# Substitutions in a minibinder against galactosyldiacylglycerol synthase

The target, galactosyldiacylglycerol synthase from Verrucomicrobiota: MKTIPVLSAGFGEGHNAAARAVVEAFNRLHYGEYQAEFQDLFLNAYGEKKFRGQRELYINTANRWPLLWGVAYHALDRLPVVQAALPFLGPVARQYKDVAYTNVPPLVVSTYPLYSHFHRRLWRHNDVRRPRIITVVTDSISVNRAWHSAFSDWYIAPNQATADIMIRQGVPAAQVRALGFPVSSRLRHAVAKSQGGRPKVLVMLNPGRSDAVALAKAIATLDVELTVTVGKDANFLQEVVRAVDGRARVIGWTDRLPELILESDLVLTKAGGATTHECVAAGVPLIFTQVIPGQEAGNARLVVEGGAGAYGLTPESARKAVKFALKDNGTVWKAWRAAMTALGDPLGADRVAELMIREIQLLGERRSAIR

The starting minibinder, 77 residues long: NDDLDAAISALKEAKKEVAAFYAEHGKSLKKHAKEWGTEDDPGMKKLMKDSEDEEKVKQKILDDFIKELEDEKKKLS

Backbone model:
Amino acid sequence: MKTIPVLSAGFGEGHNAAARAVVEAFNRLHYGEYQAEFQDLFLNAYGEKKFRGQRELYINTANRWPLLWGVAYHALDRLPVVQAALPFLGPVARQYKDVAYTNVPPLVVSTYPLYSHFHRRLWRHNDVRRPRIITVVTDSISVNRAWHSAFSDWYIAPNQATADIMIRQGVPAAQVRALGFPVSSRLRHAVAKSQGGRPKVLVMLNPGRSDAVALAKAIATLDVELTVTVGKDANFLQEVVRAVDGRARVIGWTDRLPELILESDLVLTKAGGATTHECVAAGVPLIFTQVIPGQEAGNARLVVEGGAGAYGLTPESARKAVKFALKDNGTVWKAWRAAMTALGDPLGADRVAELMIREIQLLGERRSAIR
Amino acid sequence: NDDLDAAISALKEAKKEVAAFYAEHGKSLKKHAKEWGTEDDPGMKKLMKDSEDEEKVKQKILDDFIKELEDEKKKLS
Repeated sequence: MKTIPVLSAGFGEGHNAAARAVVEAFNRLHYGEYQAEFQDLFLNAYGEKKFRGQRELYINTANRWPLLWGVAYHALDRLPVVQAALPFLGPVARQYKDVAYTNVPPLVVSTYPLYSHFHRRLWRHNDVRRPRIITVVTDSISVNRAWHSAFSDWYIAPNQATADIMIRQGVPAAQVRALGFPVSSRLRHAVAKSQGGRPKVLVMLNPGRSDAVALAKAIATLDVELTVTVGKDANFLQEVVRAVDGRARVIGWTDRLPELILESDLVLTKAGGATTHECVAAGVPLIFTQVIPGQEAGNARLVVEGGAGAYGLTPESARKAVKFALKDNGTVWKAWRAAMTALGDPLGADRVAELMIREIQLLGERRSAIR
Repeated sequence: NDDLDAAISALKEAKKEVAAFYAEHGKSLKKHAKEWGTEDDPGMKKLMKDSEDEEKVKQKILDDFIKELEDEKKKLS
């Protein structure tokens, strides 16, 4: 079984989630000699303990930020990534060389901006042995130029608005495909929505938020069918159960979040990359209850400026936003739902996998023609 | 030395793009707050403040990097 590397980095923007969705879709759809394999090259290069420490420093404070990660995260799209960061990225570059140069695959897929820069260093553009490279962009609206300042054979955008930005930034339109953000294939399964019943609202709570219980209580005052997820914290679970006082279904940890999203008419959540794109793919409007600075701003902006959601950043403003979405027989909600079709595609992972399969078929045809 | 000049120039350009990103985000938040009547909402005010603070942090990182590269350039003179 030959391997197609699907490369990512776990820096919290849905990179790993997109990569895993592509791997699942390819391995389900491809019946040939190749298997897609997920790899986090930062984790491989530095080990889990050291990688976790660098990630935590990056997240916690810029003044404690290693020189490399500050430059890499926001400024890399304006620099040759390798030149400024080389002293700190040697181990990652060696990992990339192992997967893309030492054992030459026909194709590399990247869900992280850095890897096309290593590819450019290893391969001349017109080398007939060069692996094809597909870059799957996980940024929305605010596309970091590092995604495309090196070379890729294909650039996959999560939606047309993002593709248009990349084209304005200089990417040839012929190389850009707006296929959707890769999400779990479980989001393809249709769930009949209730007609004439109470609206189904999903609230995904973050226990680190001081007013999380007040948020659940505020939404529980509305005439909606409320489901609240709280994660693994058993004490927080019990606090929320008491606070909603039988007016909501409260769920602890679950691995069935895609199904909950599909069952819902409206989702209230923080603007996480994976969750935002799952709701977009499912066509379920969003109210953002929290936006962590940085990349989450782009996720929230995509939905809100796309006309598919709103901010509800306090318990009261979230309650007000739900009421406004659902008033007048859901007039605002219907407009938000219609707008979602322009923002995403539930088949994004499958469409990327189909492109991968086509690239492999074209290579096989070229080899047969030479014979 | 030419590589240091290129890196310094690229970091200065990155500062402009960081500023542009947070300016556009601020415009988006202000537009939403006006449309929804949430200009005085504590959550919206906090989000705007957090966005401004995040820009300041990123600008300082870039300034520190530029200074390090400028110092390295002086050693090579």

The binder met the target with two helices and the loop between them. The site included a largely hydrophobic surface around target Val291, Tyr311, Leu313 and Phe324, a stretch from Pro293 to the charged Arg301 and Glu305, and further residues near His74, Arg78 and Arg145. All structures and binding effects described here were predicted by computation, not measured. Each mutant was made from the baseline, meaning the best design so far, and compared with it.

## K60S

K60S left predicted binding about the same and was not kept. Neither lysine nor serine at this helix 2 position made steady contact with the target. The pose shifted, and binder Lys58 lost its hydrogen bond to target His74 at no apparent cost.

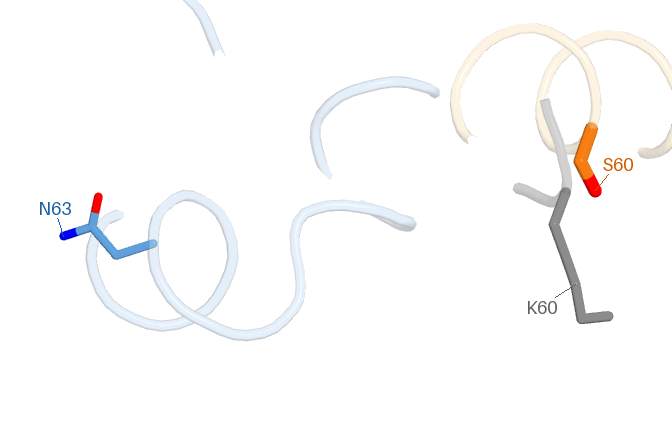
K60S is shown near target Asn63, with the old side chain gray, the new one orange and the target's residues blue. Throughout, dashed lines are the polar contacts of just the one model drawn; some don't hold up in repeat predictions, and the text doesn't count them.

## E68K

Predicted affinity was essentially unchanged by E68K, so the baseline stayed. This charge reversal in helix 2 lay outside the interface. In a shifted pose, binder Ile61 reached target Leu68, while binder Glu24 lost its salt bridge to target Arg301 and binder Lys58 left target His74.

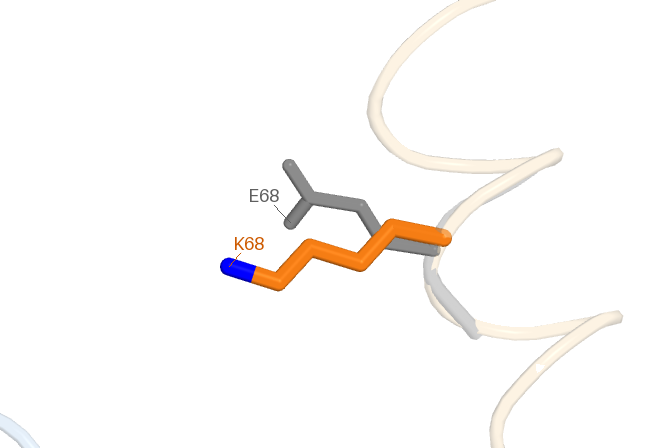
E68K is shown with the old binder laid onto the new pose and no target residue close enough to draw.

## H32V

The H32V mutant was a far poorer predicted binder and was dropped. In helix 1, His32 had rested against target Val304, Ala310 and Tyr311 and hydrogen-bonded to the Tyr311 backbone. With valine, the binder could not be placed reliably. A short, branched side chain offers neither the ring nor the hydrogen bond, which probably explains the loss.

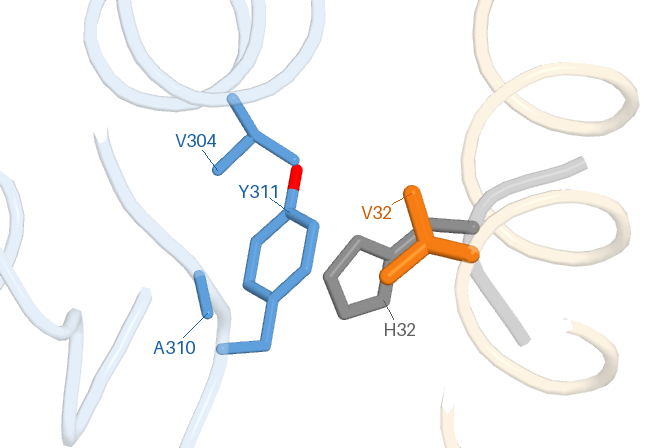
H32V is shown with target Val304, Ala310 and Tyr311.

## H32Q and L62H

Together, H32Q and L62H were predicted to weaken binding, and neither was kept. Binder Gln32 still lay against target Tyr311 but lacked histidine's other packing and its backbone hydrogen bond. In helix 2, Leu62 had only grazed target Ala75, and His62 had no steady partner. Position 32 seemed the likelier cause, although the substitutions were not separated.

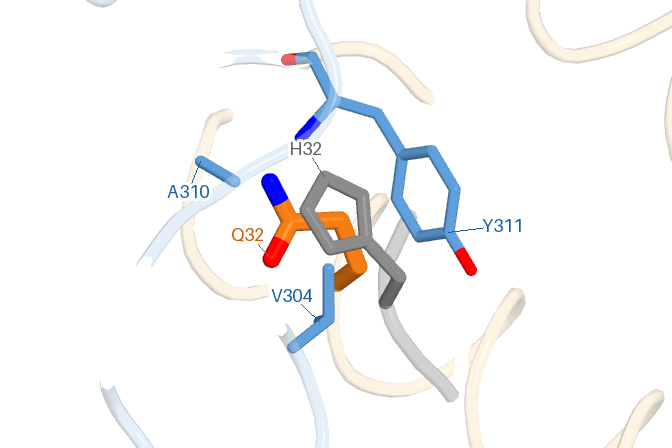
H32Q is shown with target Val304, Ala310 and Tyr311.

## K58A

Predicted affinity was lower with K58A, which was discarded. Lys58 in helix 2 had packed against target His74 and hydrogen-bonded to it, whereas alanine merely brushed target Val71. Binder Phe21 picked up His74, but binder Leu47 lost target Val291. Since E68K had shed the same lysine contacts harmlessly, the wider repacking may have mattered more.

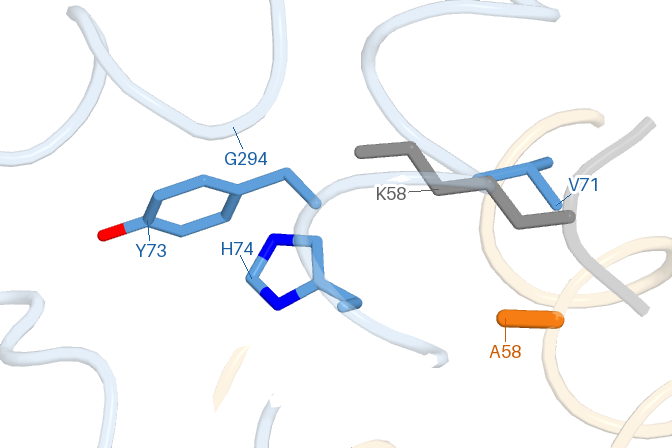
K58A is shown with target Val71, Tyr73, His74 and Gly294.

## D50N

D50N gave weaker predicted binding and was set aside. Aspartate and asparagine at this helix 2 position both made only glancing contact with target Pro293. A negative charge was removed, but the contacts did not explain the result.

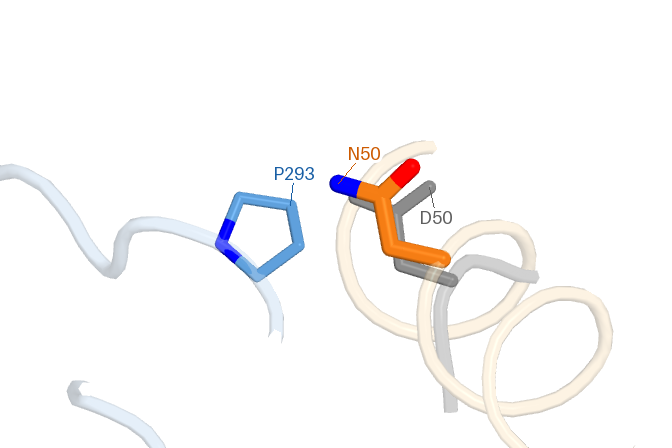
D50N is shown beside target Pro293.

## F65W

The F65W mutant was neither a better nor a poorer predicted binder, and the baseline stood. Neither aromatic ring engaged the target steadily from this spot in helix 2. As the pose moved, binder Glu24 lost its salt bridge to target Arg301, and binder Lys58 parted from target His74.

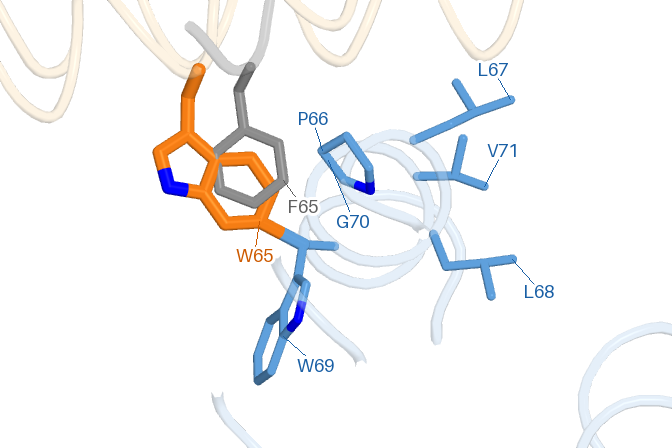
F65W is shown with the target stretch from Pro66 to Val71.

## A10V and K60E

A10V with K60E made no clear difference to predicted affinity, and the pair was not adopted. Ala10 in helix 1 had skimmed target Arg78, while valine found no steady partner. Binder position 60 remained out of contact, and the hydrogen bond from binder Lys58 to target His74 again disappeared.

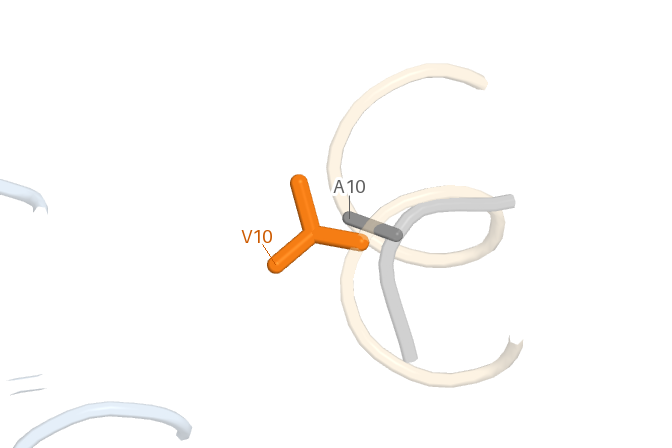
A10V is shown with the old binder laid onto the new pose and no target residue near enough to draw.

## A10I

A10I was predicted to strengthen binding, and this mutant became the baseline. Where alanine had scarcely reached target Arg78, isoleucine packed against target Gln83. The pose shifted, bringing binder Ala7 onto target Ala84 and binder Leu11 onto target Val81 and Ala84. This added packing along helix 1 plausibly outweighed the loss of the binder's Glu24 salt bridge and Lys58 hydrogen bond.

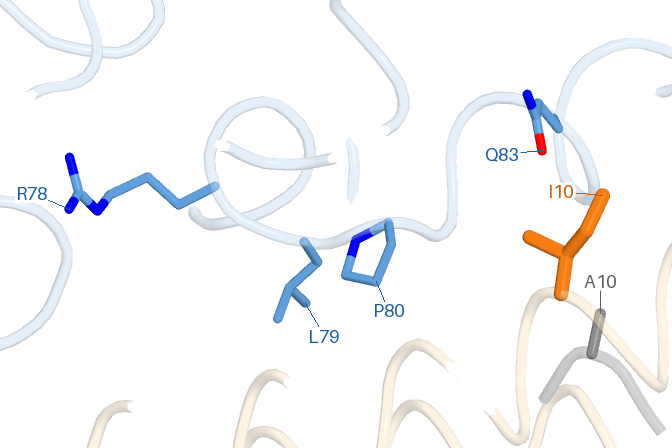
A10I is shown with target Arg78, Leu79, Pro80 and Gln83.

## D41T and L47I

Predicted binding was far weaker with D41T and L47I, and both were rejected. Asp41 in the binder's loop had hydrogen-bonded to target Thr314, and Leu47 in helix 2 had nestled against target Val291, Tyr311 and Leu313. The mutant had no dependable bound arrangement. Threonine may have disturbed the loop, or isoleucine's branching near the backbone may have spoiled the hydrophobic fit, but neither was tested alone.

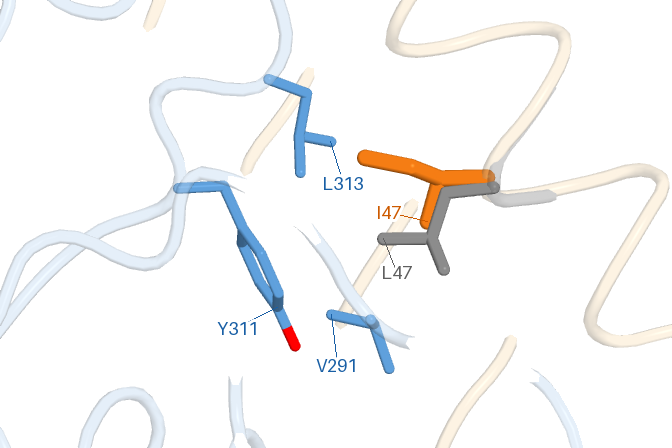
L47I is shown with target Val291, Tyr311 and Leu313, the mutant laid onto the earlier design's pose.

## E24S

With E24S, predicted affinity held about level, and the baseline was retained. Glu24 in helix 1 by now only brushed target Arg301, whereas serine hydrogen-bonded to it. However, the shifted pose separated binder Ile10 from target Gln83, and binder Ala7 and Leu11 from target Ala84. The gain and losses may have cancelled.

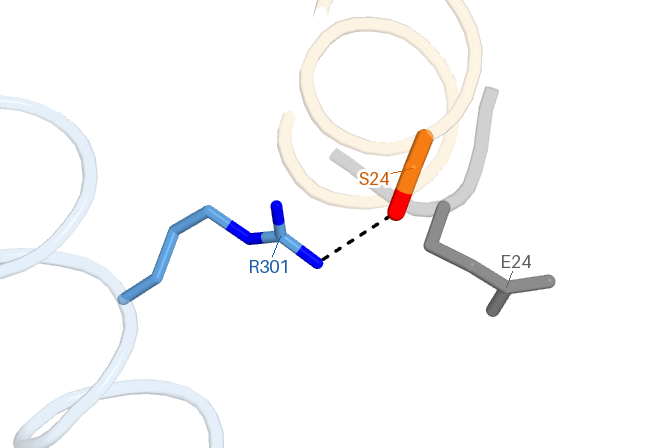
E24S is shown beside target Arg301.

## E54Q

E54Q made a poorer predicted binder and was not kept. Glu54 in helix 2 had packed against target Pro293 and Gly294 and hydrogen-bonded to the Gly294 backbone. Glutamine bonded to the backbone of both but packed only against Pro293. The pose moved, bringing binder Met44 onto target Leu313 while helix 1 lost packing on target Val81, Gln83 and Ala84. A charged carboxylate may suit this backbone better than a neutral amide does.

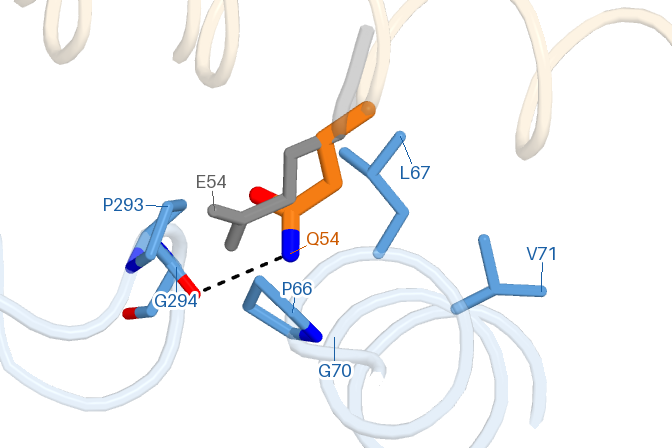
E54Q is shown with target Pro66, Leu67, Gly70, Val71, Pro293 and Gly294.

## D50A and K58Q

Predicted affinity was higher with D50A and K58Q, and both joined A10I in the baseline. Binder Asp50 had come to rest on target Pro293, which alanine touched only lightly. Binder position 58 traded target Leu79 for Leu68. In the new pose, binder Met44 gained target Leu313, and helix 1 lost packing on target Val81, Gln83 and Ala84, suggesting that those contacts were dispensable. Removing charges beside nonpolar residues might have helped, but the weaker predicted binding of D50N argued against charge alone, and neither substitution could be credited separately.

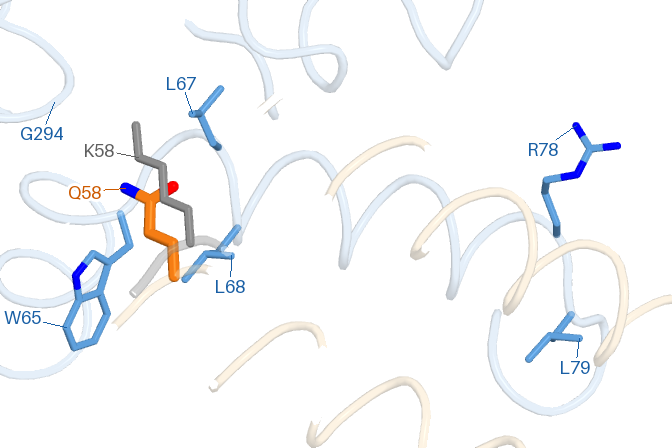
K58Q is shown with target Trp65, Leu67, Leu68, Arg78, Leu79 and Gly294.

## I10L and E24K

Combining I10L and E24K left predicted binding much as it was, so neither was carried forward. Binder Ile10 now lay against target His74 and Arg78, whereas leucine, in a shifted pose, met target Arg145 and Ser149. Binder Phe65 also reached target Leu68. Binder position 24 only grazed target Arg301 and Glu305 with either charge, which may be why the reversal was tolerated.

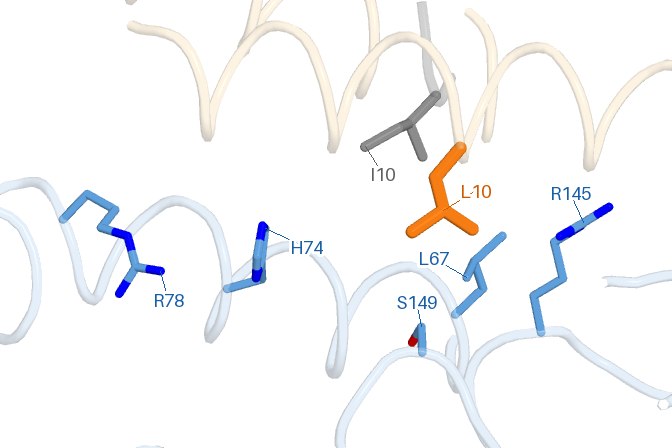
I10L is shown with target Leu67, His74, Arg78, Arg145 and Ser149.

## F21K and F65M

The mutant carrying F21K and F65M roughly matched the baseline in predicted affinity and did not replace it. Phe21 in helix 1 had covered target Ser142, Gly294 and Ala297. Lysine kept only Gly294, adding a hydrogen bond to its backbone. Binder Met65, unlike phenylalanine, packed against target Leu68 and Val71. The altered pose also brought binder Leu11 to target Val81 and binder His32 to target Val304, and restored binder Glu24's salt bridge. These gains may have offset the lost aromatic packing.

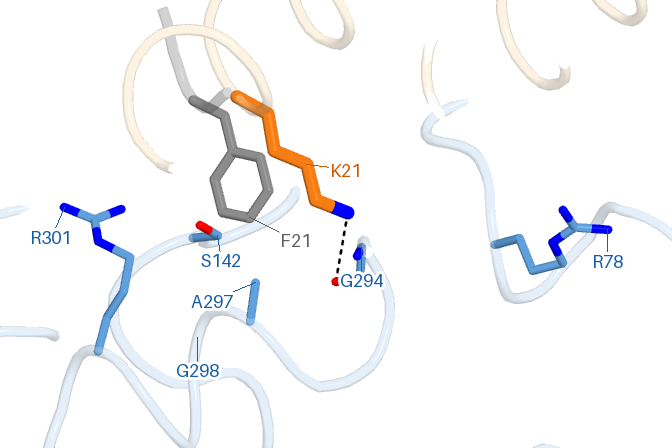
F21K is shown with target Arg78, Ser142, Gly294, Ala297, Gly298 and Arg301.

## H25F

H25F produced a better predicted binder and entered the baseline. His25 in helix 1 had lain against target Ala297 and Arg301, and phenylalanine kept both while also reaching target Pro293. Binder Leu47 and Ser51 closed onto the same proline, and binder His32 regained target Val304. The larger, nonpolar ring probably suited the hydrocarbon surfaces of proline and alanine better than histidine had.

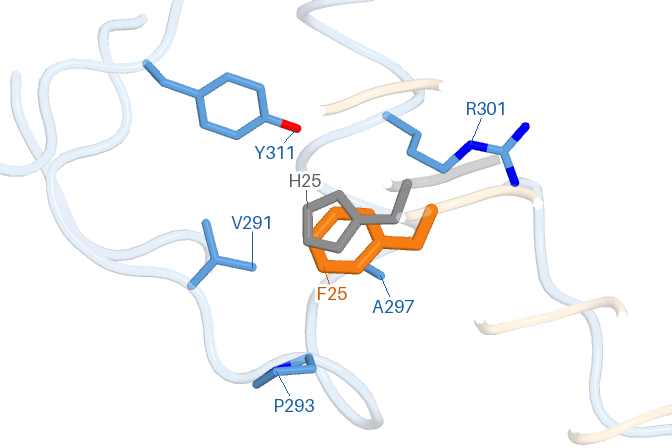
H25F is shown with target Val291, Pro293, Ala297, Arg301 and Tyr311.

## The design with A10I, H25F, D50A and K58Q

The best design carried these four substitutions, with a confidently modelled interface and far stronger predicted binding than the start.

Its sequence: NDDLDAAISILKEAKKEVAAFYAEFGKSLKKHAKEWGTEDDPGMKKLMKASEDEEKVQQKILDDFIKELEDEKKKLS

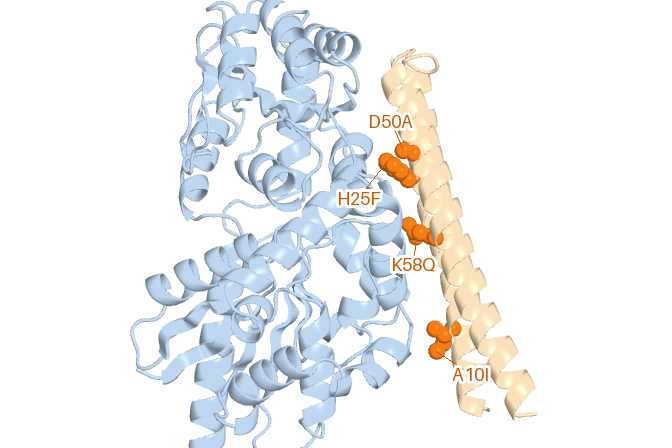
The final complex is shown with the target pale blue, the binder pale orange and the side chains that differ from the start as orange spheres.

## What this target wanted from a binder

The predictions favored aromatic and aliphatic side chains over the target surface around Pro293, Tyr311 and Leu313, supplied by binder Phe25, Leu29, Met44 and Leu47. Binder Trp36, never varied, extended that cover to target Ala310, Ala321, Phe324 and Trp336. The favored polar residues bonded to the target's backbone: binder His32 at Tyr311 and binder Glu54 at Gly294. Binder Glu17, Ser28 and Asp41 made polar links to target Arg145, Glu305 and Thr314, respectively, though none was tested alone.

The predictions also favored a large aliphatic residue at binder position 10, whose partners varied with the pose, and the binder's Ala50 and Gln58 as a pair. Binder positions 24, 60, 65 and 68 tolerated the substitutions tried, as did position 21 alongside F65M. The predictions most strongly disfavored H32V and the D41T and L47I pair, and they also went against E54Q, D50N, K58A and H32Q with L62H. An added hydrogen bond was not enough by itself to raise predicted affinity.